Target, an apolipoprotein D-like protein from Elasmobranchii: MQGLLLTLAISAICFTRASGKLSKTPCSKVESQQNFTLSEYMGVWHEIERLPTHFVSGECVTEKYSLQPNGWIKLTTMERLENGSLQYYQGELAPRHLNVTSTLQYRSGLPFQSIPEMAEFSFVPYIILSTDYTSYSLVYSCFQRQMFSWNRVEYAWILSRERHLSEDVINRLHEILEKYEIQADELVKSPQENCPKNT

Starting binder: NRELEKSAEGFLVMVADLVNYAENSPDKDAARRKLEAAFDAVEEEIEDVEEASKDEGLSEEEREFLETYLKKLKRLKESLREMLRKLGQ

Predicted structure:
Amino acid sequence: MQGLLLTLAISAICFTRASGKLSKTPCSKVESQQNFTLSEYMGVWHEIERLPTHFVSGECVTEKYSLQPNGWIKLTTMERLENGSLQYYQGELAPRHLNVTSTLQYRSGLPFQSIPEMAEFSFVPYIILSTDYTSYSLVYSCFQRQMFSWNRVEYAWILSRERHLSEDVINRLHEILEKYEIQADELVKSPQENCPKNT
Amino acid sequence: NRELEKSAEGFLVMVADLVNYAENSPDKDAARRKLEAAFDAVEEEIEDVEEASKDEGLSEEEREFLETYLKKLKRLKESLREMLRKLGQ
């Protein structure tokens, strides 16, 4: 009698599907932050909440936005791993339109020589939904995987200039997400305890 | 055809982030897990593209895009396999 691997199959399906939120609907059309001043957004932001993904698993997650001479932004992500070591990786952001800089596009910082097959400029949306520059930011990214069914992959981050953010602000940001039918109750806290000094 | 291009771009950014994370990781086991996730994702995308290519309703433009993309995915799979081999020694 061959044992059924139902529980393993269910777990594998859940983790594979939860790599990005599975949905047959297309990405929601969202409105970016109005009257956005890119230079005021630069610098260090700490991750307070995120939609869970397979890619980020550390603590003290920090995003550093650095404006480059060509008008692009270098995005450096730092996290602390469980063994205490610091993991860094980089991406680039470019404005999609010169006069609407809260609507950006993201690509990985992976060099061309590492994987030649990825040499082309491949971008995904990177949208600043709301920010006051000095305390909070709400960031959203969504793209579709359309081969056999309409599936979308969603990312959402609540960022703060400090390693904490008041519940009142978090709740208002959740209301913005719910307005766009993004499930705010699926966001999880990103640990910001006992972190290294500003990096 | 534009939707297919956006889907492919999004997938490739995801793979690039996994590889970028792995190349910068101070933890060999974390790097291996990210590369394995990337490899598995590329295998799934190859299967999805192969199944999509069977649709007789594809335009010639869509068919050419899928053929080109499939070749790119197969090369990417081999690049990831080599990276895993080097990491495992």

Nothing was measured in the laboratory: all structures and outcomes were computed predictions.

## Candidate 1

With K6E and D55H in place, the binder was predicted to outbind the starting design. On the binder's first helix, K6 had sat near the like-charged target R96, whereas E6 lay against target Q144 and hydrogen-bonded to its backbone. Loop position 55 made no lasting contact either way, so exchanging repulsion for a hydrogen bond was the likelier cause. This candidate became the current lead.

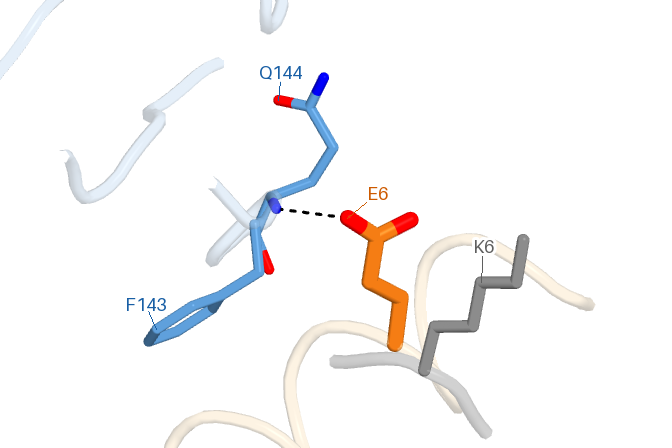
K6E beside target F143 and Q144, with the old side chain gray, the new one orange and target residues blue. These views use one predicted model apiece and draw its polar contacts as dashes; some don't hold up in repeat predictions, and the text doesn't count them.

## Candidate 2

The E6M, V13H and Y21D variant was modelled as a much weaker binder, and no reliable bound arrangement emerged. All three first-helix residues had engaged the target: E6 at Q144, V13 against Y106, S122, F123 and V124, and Y21 at F55, E79, Q87 and Y89. Aspartate near target E79 may have been repelled, but the effects could not be separated.

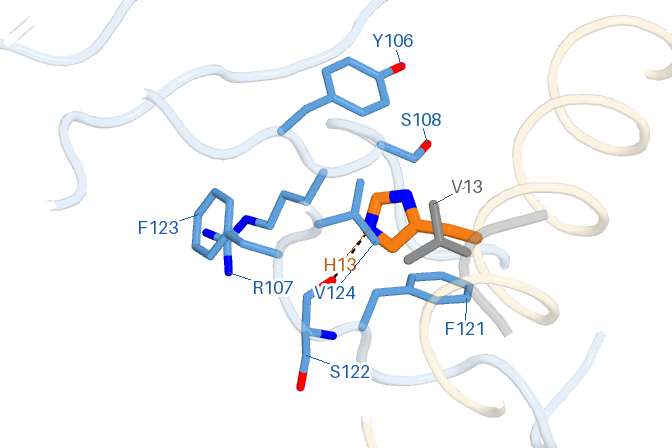
V13H with target Y106, S122, F123 and V124.

## Candidate 3

The S7E and N20D edits seemed to hurt predicted binding severely, leaving the binder's placement uncertain. Binder S7 had hydrogen-bonded to the target's Q146 backbone, and N20 to target S108 and the Q90 backbone. Unlike asparagine, a charged aspartate side chain cannot donate hydrogen bonds, and either new charge may have been costly to bury.

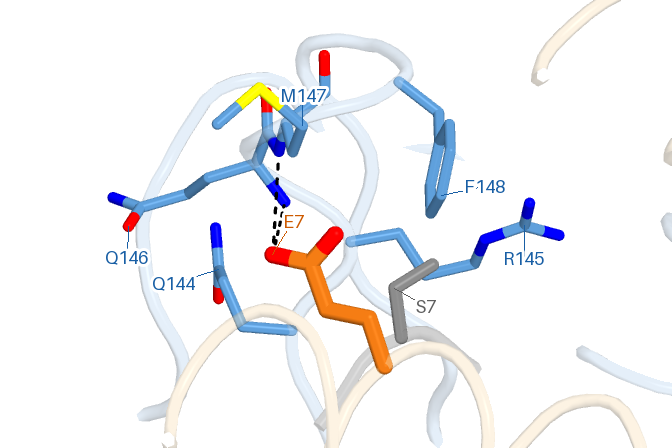
S7E with target Q144 through F148.

## Candidate 4

Introducing S7D, V13T and D27T sharply lowered predicted affinity, with no dependable complex. Binder loop residue D27 had only grazed target L81 and N83. The likelier causes were an acid replacing S7 beside the target's Q146 backbone, or a hydroxyl entering the largely hydrophobic site that had held V13.

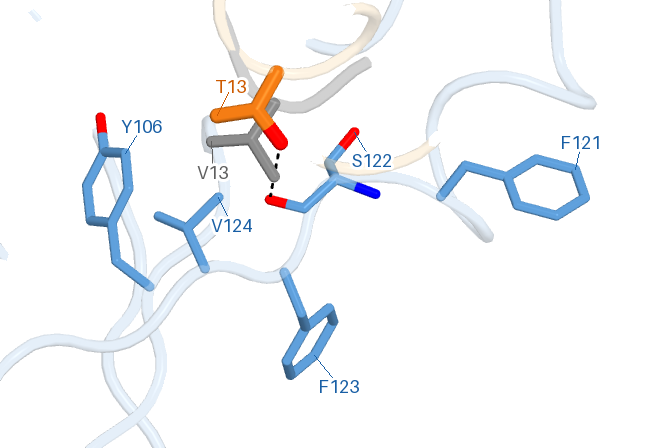
V13T with target Y106, S122, F123 and V124.

## Candidate 5

When S7P and D40E were applied, binding was expected to strengthen. Binder P7 gave up serine's hydrogen bond but rested against target Q144, Q146 and M147, while binder L4 and L58 gained contact with target F148. Position 40, on the second helix, stayed clear of the target, which suggested that proline's compact nonpolar ring suited this target loop. Both edits joined the current lead.

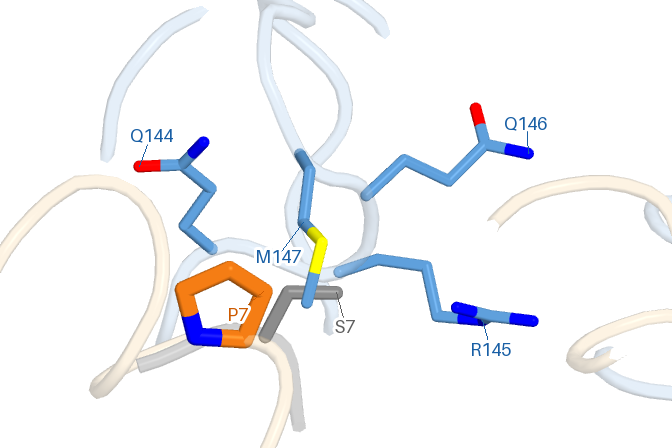
S7P with target Q144, R145, Q146 and M147.

## Candidate 6

For D27E and E45M, predicted binding held steady. Old and new residues alike only brushed the target, position 27 at L81 and N83 and second-helix position 45 at R145, which probably explained the tolerance. Binder M14 gained contact with target H54, while binder L18 lost target F55. Neither edit was kept.

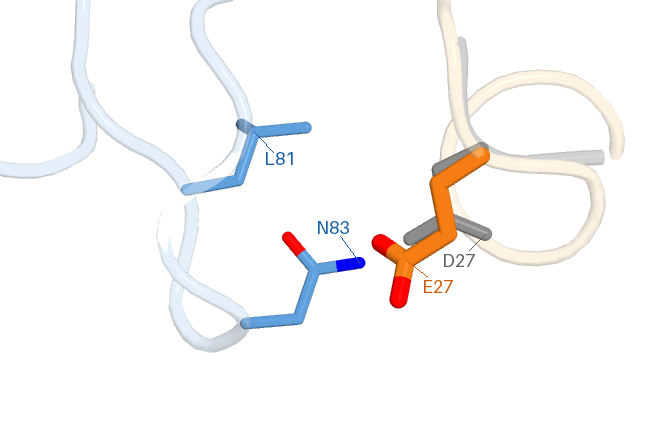
D27E with target L81 and N83.

## Candidate 7

With L12S and A37T in place, the binder was predicted to fall far below the current lead. Binder L12 had lightly touched target M118 and S122; S12 met F121 instead, and binder E6 lost its hold on target F143 and Q144. Position 37, on the second helix, made no lasting contact. A small polar residue at 12 may have unsettled the first helix.

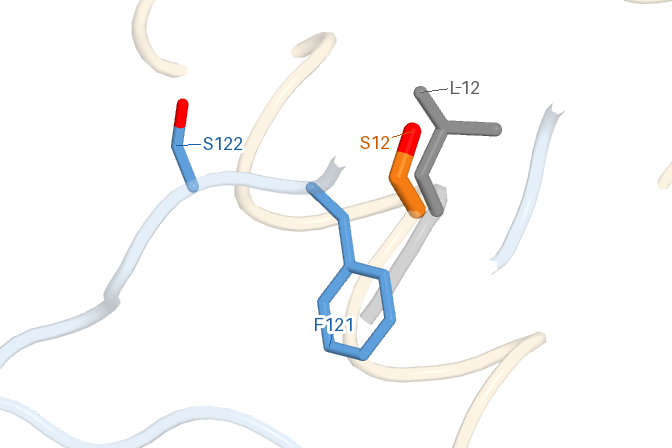
L12S with target F121 and S122.

## Candidate 8

The F11M, Y21F and F65V variant appeared to bind more weakly in the model. Without a hydroxyl, binder F21 retained contact with target Q87 and Y89 but lost the hydrogen bond to E79, a plausible cost. Binder position 11 switched from target F15 to R145, and third-helix position 65 stayed marginal to target M147. The binder also shifted, separating E6 from target Q144.

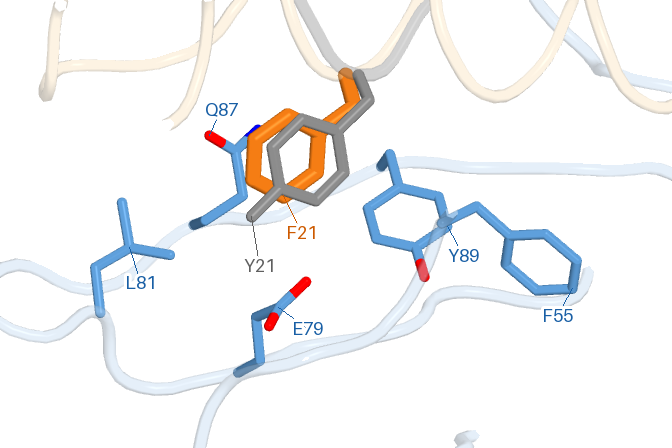
Y21F with target E79, L81, Q87 and Y89.

## Candidate 9

The Y21K and L66E edits seemed to hurt predicted binding badly. Despite its positive charge, binder K21 hydrogen-bonded to the target's F55 backbone rather than to E79. On the third helix, E66 lost leucine's contact with target M147, a nonpolar partner poorly suited to an acid. The binder moved, and its L4 also left target M147 and F148.

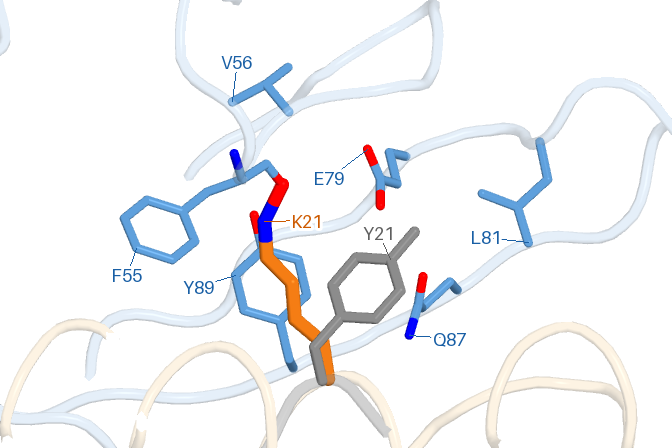
Y21K with target F55, E79, Q87 and Y89.

## Candidate 10

Introducing E3T and K34H left predicted affinity about the same. Binder position 3 stayed at the fringe, near target Q144. On the second helix, H34 lost lysine's hydrogen bond to the target's H54 backbone and its contact with F55, suggesting that these were dispensable. The current lead was retained.

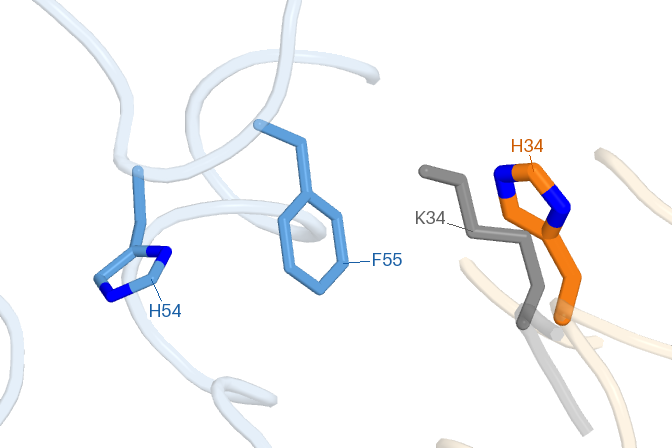
K34H with target H54 and F55.

## Candidate 11

When L4W, V13S and D48Q were applied, binding was expected to weaken greatly. Binder S13 merely skimmed target S122 and V124, losing valine's contacts with Y106 and F123, probably because serine was too small and polar. Binder W4 kept target M147 but lost F148, and second-helix Q48 lost aspartate's hydrogen bond to target Q146, so the cost may have been shared.

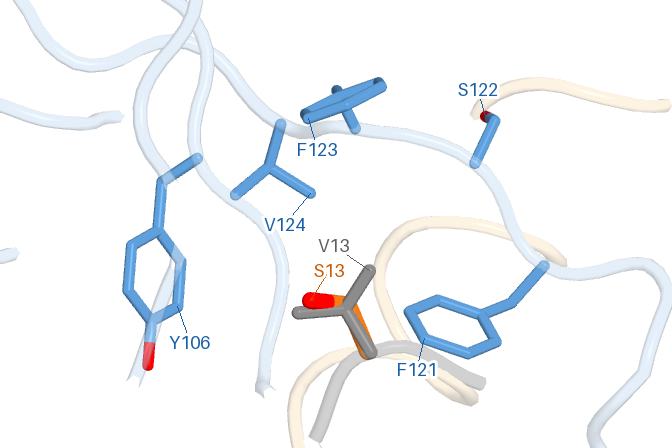
V13S with target Y106, S122, F123 and V124.

## Candidate 12

For N24Q and F65I, predicted binding worsened considerably. At the end of the binder's first helix, N24 had made a backbone hydrogen bond with target Q87; the longer Q24 only grazed target Q87 through Q90. Binder I65 met target M147 more closely than phenylalanine had, but binder L4 and E6 lost contacts. These local changes did not clearly explain so large a drop.

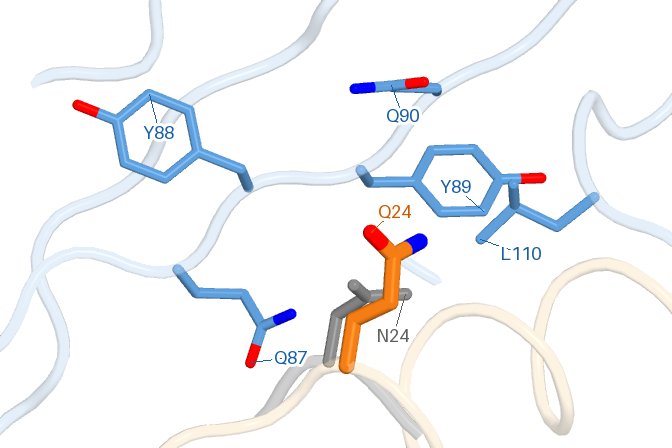
N24Q with target Q87 through Q90.

## Candidate 13

With G10A, L58Y and L76N in place, the binder was predicted to underperform the current lead by far, and could not be placed reliably. Binder G10 had lain near target V124 and F143, loop residue L58 against target F148, and third-helix L76 against target I115 and M118. Added bulk at 10 or 58 may have crowded the interface, but no edit was isolated.

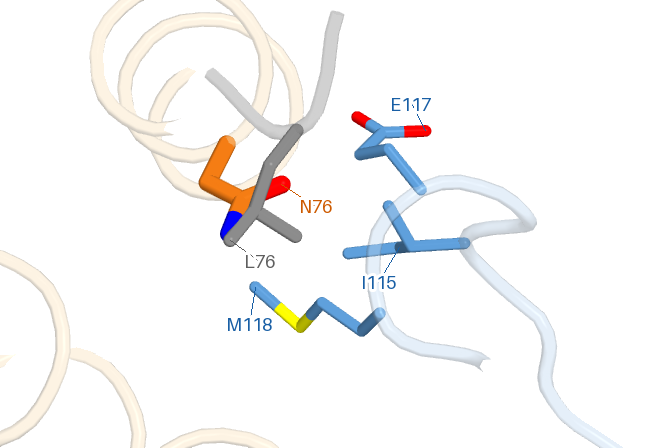
L76N with target I115, E117 and M118.

## Candidate 14

The M14W and S79N variant was modelled as a weaker binder. Binder M14 had contacted target F15, F143 and V153, whereas W14 met F55, R145 and V153. Third-helix N79 preserved serine's hydrogen bond to target E117. The binder was displaced and its E6 lost target F143 and Q144, suggesting that tryptophan was too bulky.

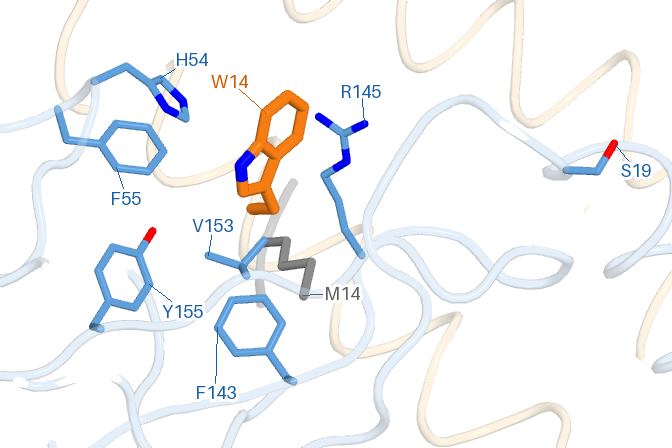
M14W with target F55, F143, R145 and V153.

## Candidate 15

The L12V, Y69W and L76D edits seemed to make little difference to predicted binding. Binder V12 settled against target P116, A119 and S122, and third-helix W69 kept tyrosine's contact with target M147. Binder D76 exchanged target I115 and M118 for P116, so leucine was not essential there, although gains at 12 may have offset a loss. The edits were not carried forward.

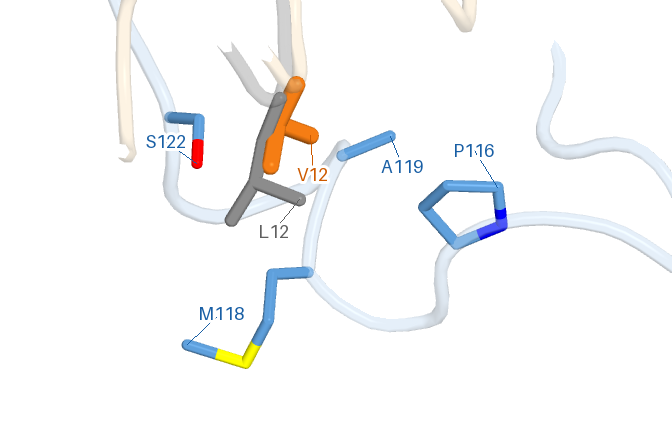
L12V with target P116, M118, A119 and S122.

## Candidate 16

Introducing Y21T, K34E and L76M greatly lowered predicted affinity and yielded no trustworthy complex. Binder positions 34 and 76 had tolerated other substitutions, so suspicion fell on position 21. Threonine was probably too short to reproduce tyrosine's contacts with target E79 and Y89, though an acid replacing K34 near target H54 may have contributed.

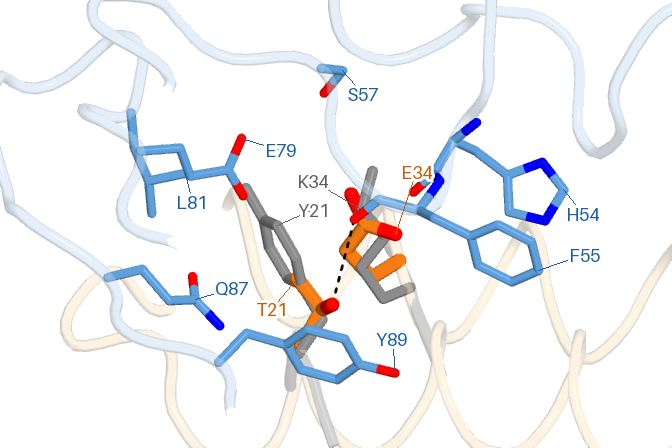
Y21T and K34E with target H54, F55, E79, Q87 and Y89.

## Candidate 17

When F11L, E23D and L66M were applied, binding was expected to weaken substantially. Binder D23 kept glutamate's hydrogen bond to target S114, and M66 added target F148 to its M147 contact. Binder L11, however, lost phenylalanine's contact with target F15 and scarcely reached R145. The binder repositioned and E6 left target Q144, possibly because the aromatic ring at 11 had helped seat the helix.

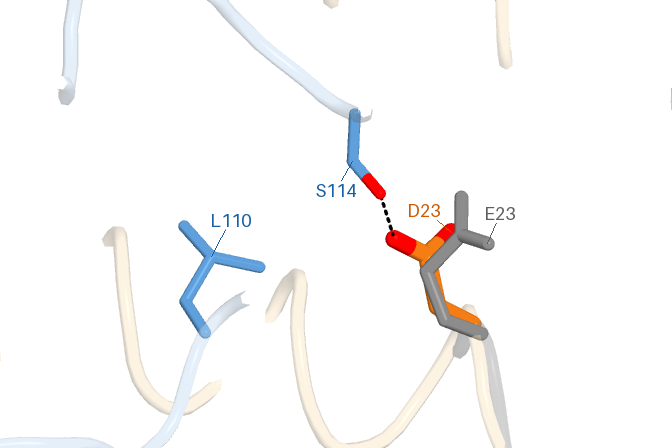
E23D with target L110 and S114.

## Candidate 18

For M14I, N24S and A37I, predicted binding improved. Binder I14 lay against target F55 and F143, where a branched hydrophobic side chain plausibly fitted better than flexible methionine. Binder S24 lost the backbone hydrogen bond to target Q87, and position 37 remained out of contact. Binder P7 gained target R145, and binder A16 gained target M118. No edit could be credited alone, and all three were kept.

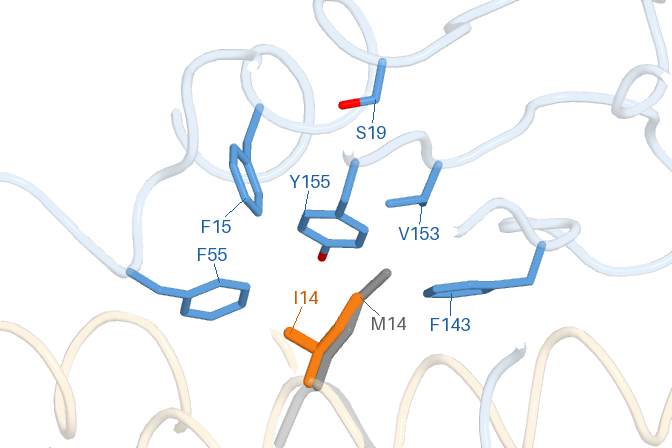
M14I with target F15, F55, F143 and V153.

## What the predictions favored

Candidate 18 was the best design, carrying K6E, S7P, M14I, N24S, A37I, D40E and D55H. Its interface was modelled with confidence, and it was predicted to bind far better than the starting design.

Final binder: NRELEEPAEGFLVIVADLVNYAESSPDKDAARRKLEIAFEAVEEEIEDVEEASKHEGLSEEEREFLETYLKKLKRLKESLREMLRKLGQ

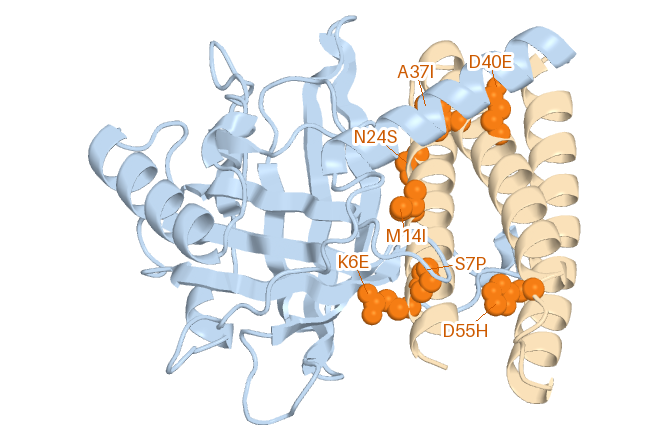
The final complex, with the target pale blue, the binder pale orange and side chains that differ from the start as orange spheres.

Because edits always came in groups, single-position preferences remained inferences. The binder's first helix carried most of the interface. The predictions favored glutamate at 6 and proline at 7 against the target's Q144 region, medium-sized hydrophobic residues at 13 and 14 against its aromatic side chains, and tyrosine at 21, offering a ring to target Y89 and a hydroxyl to target E79.

Binder D17, N20 and E23 supplied hydrogen bonds to target Y106, S108, Q90 and S114. Hydrophobic binder residues, including L4, L58 and L66, covered target M147 and F148, while V19 and M83 covered target I115. Binder positions 3, 27, 34 and 45 appeared more forgiving.

The predictions argued against lysine at binder position 6, acids at 7, 20 or 66, serine at 12, polar residues at 13, tryptophan at 14, and replacing F11 or Y21. Many weaker candidates also lost the bond between binder E6 and target Q144, even after distant edits, so the predictions favored side chains that left the whole first helix seated.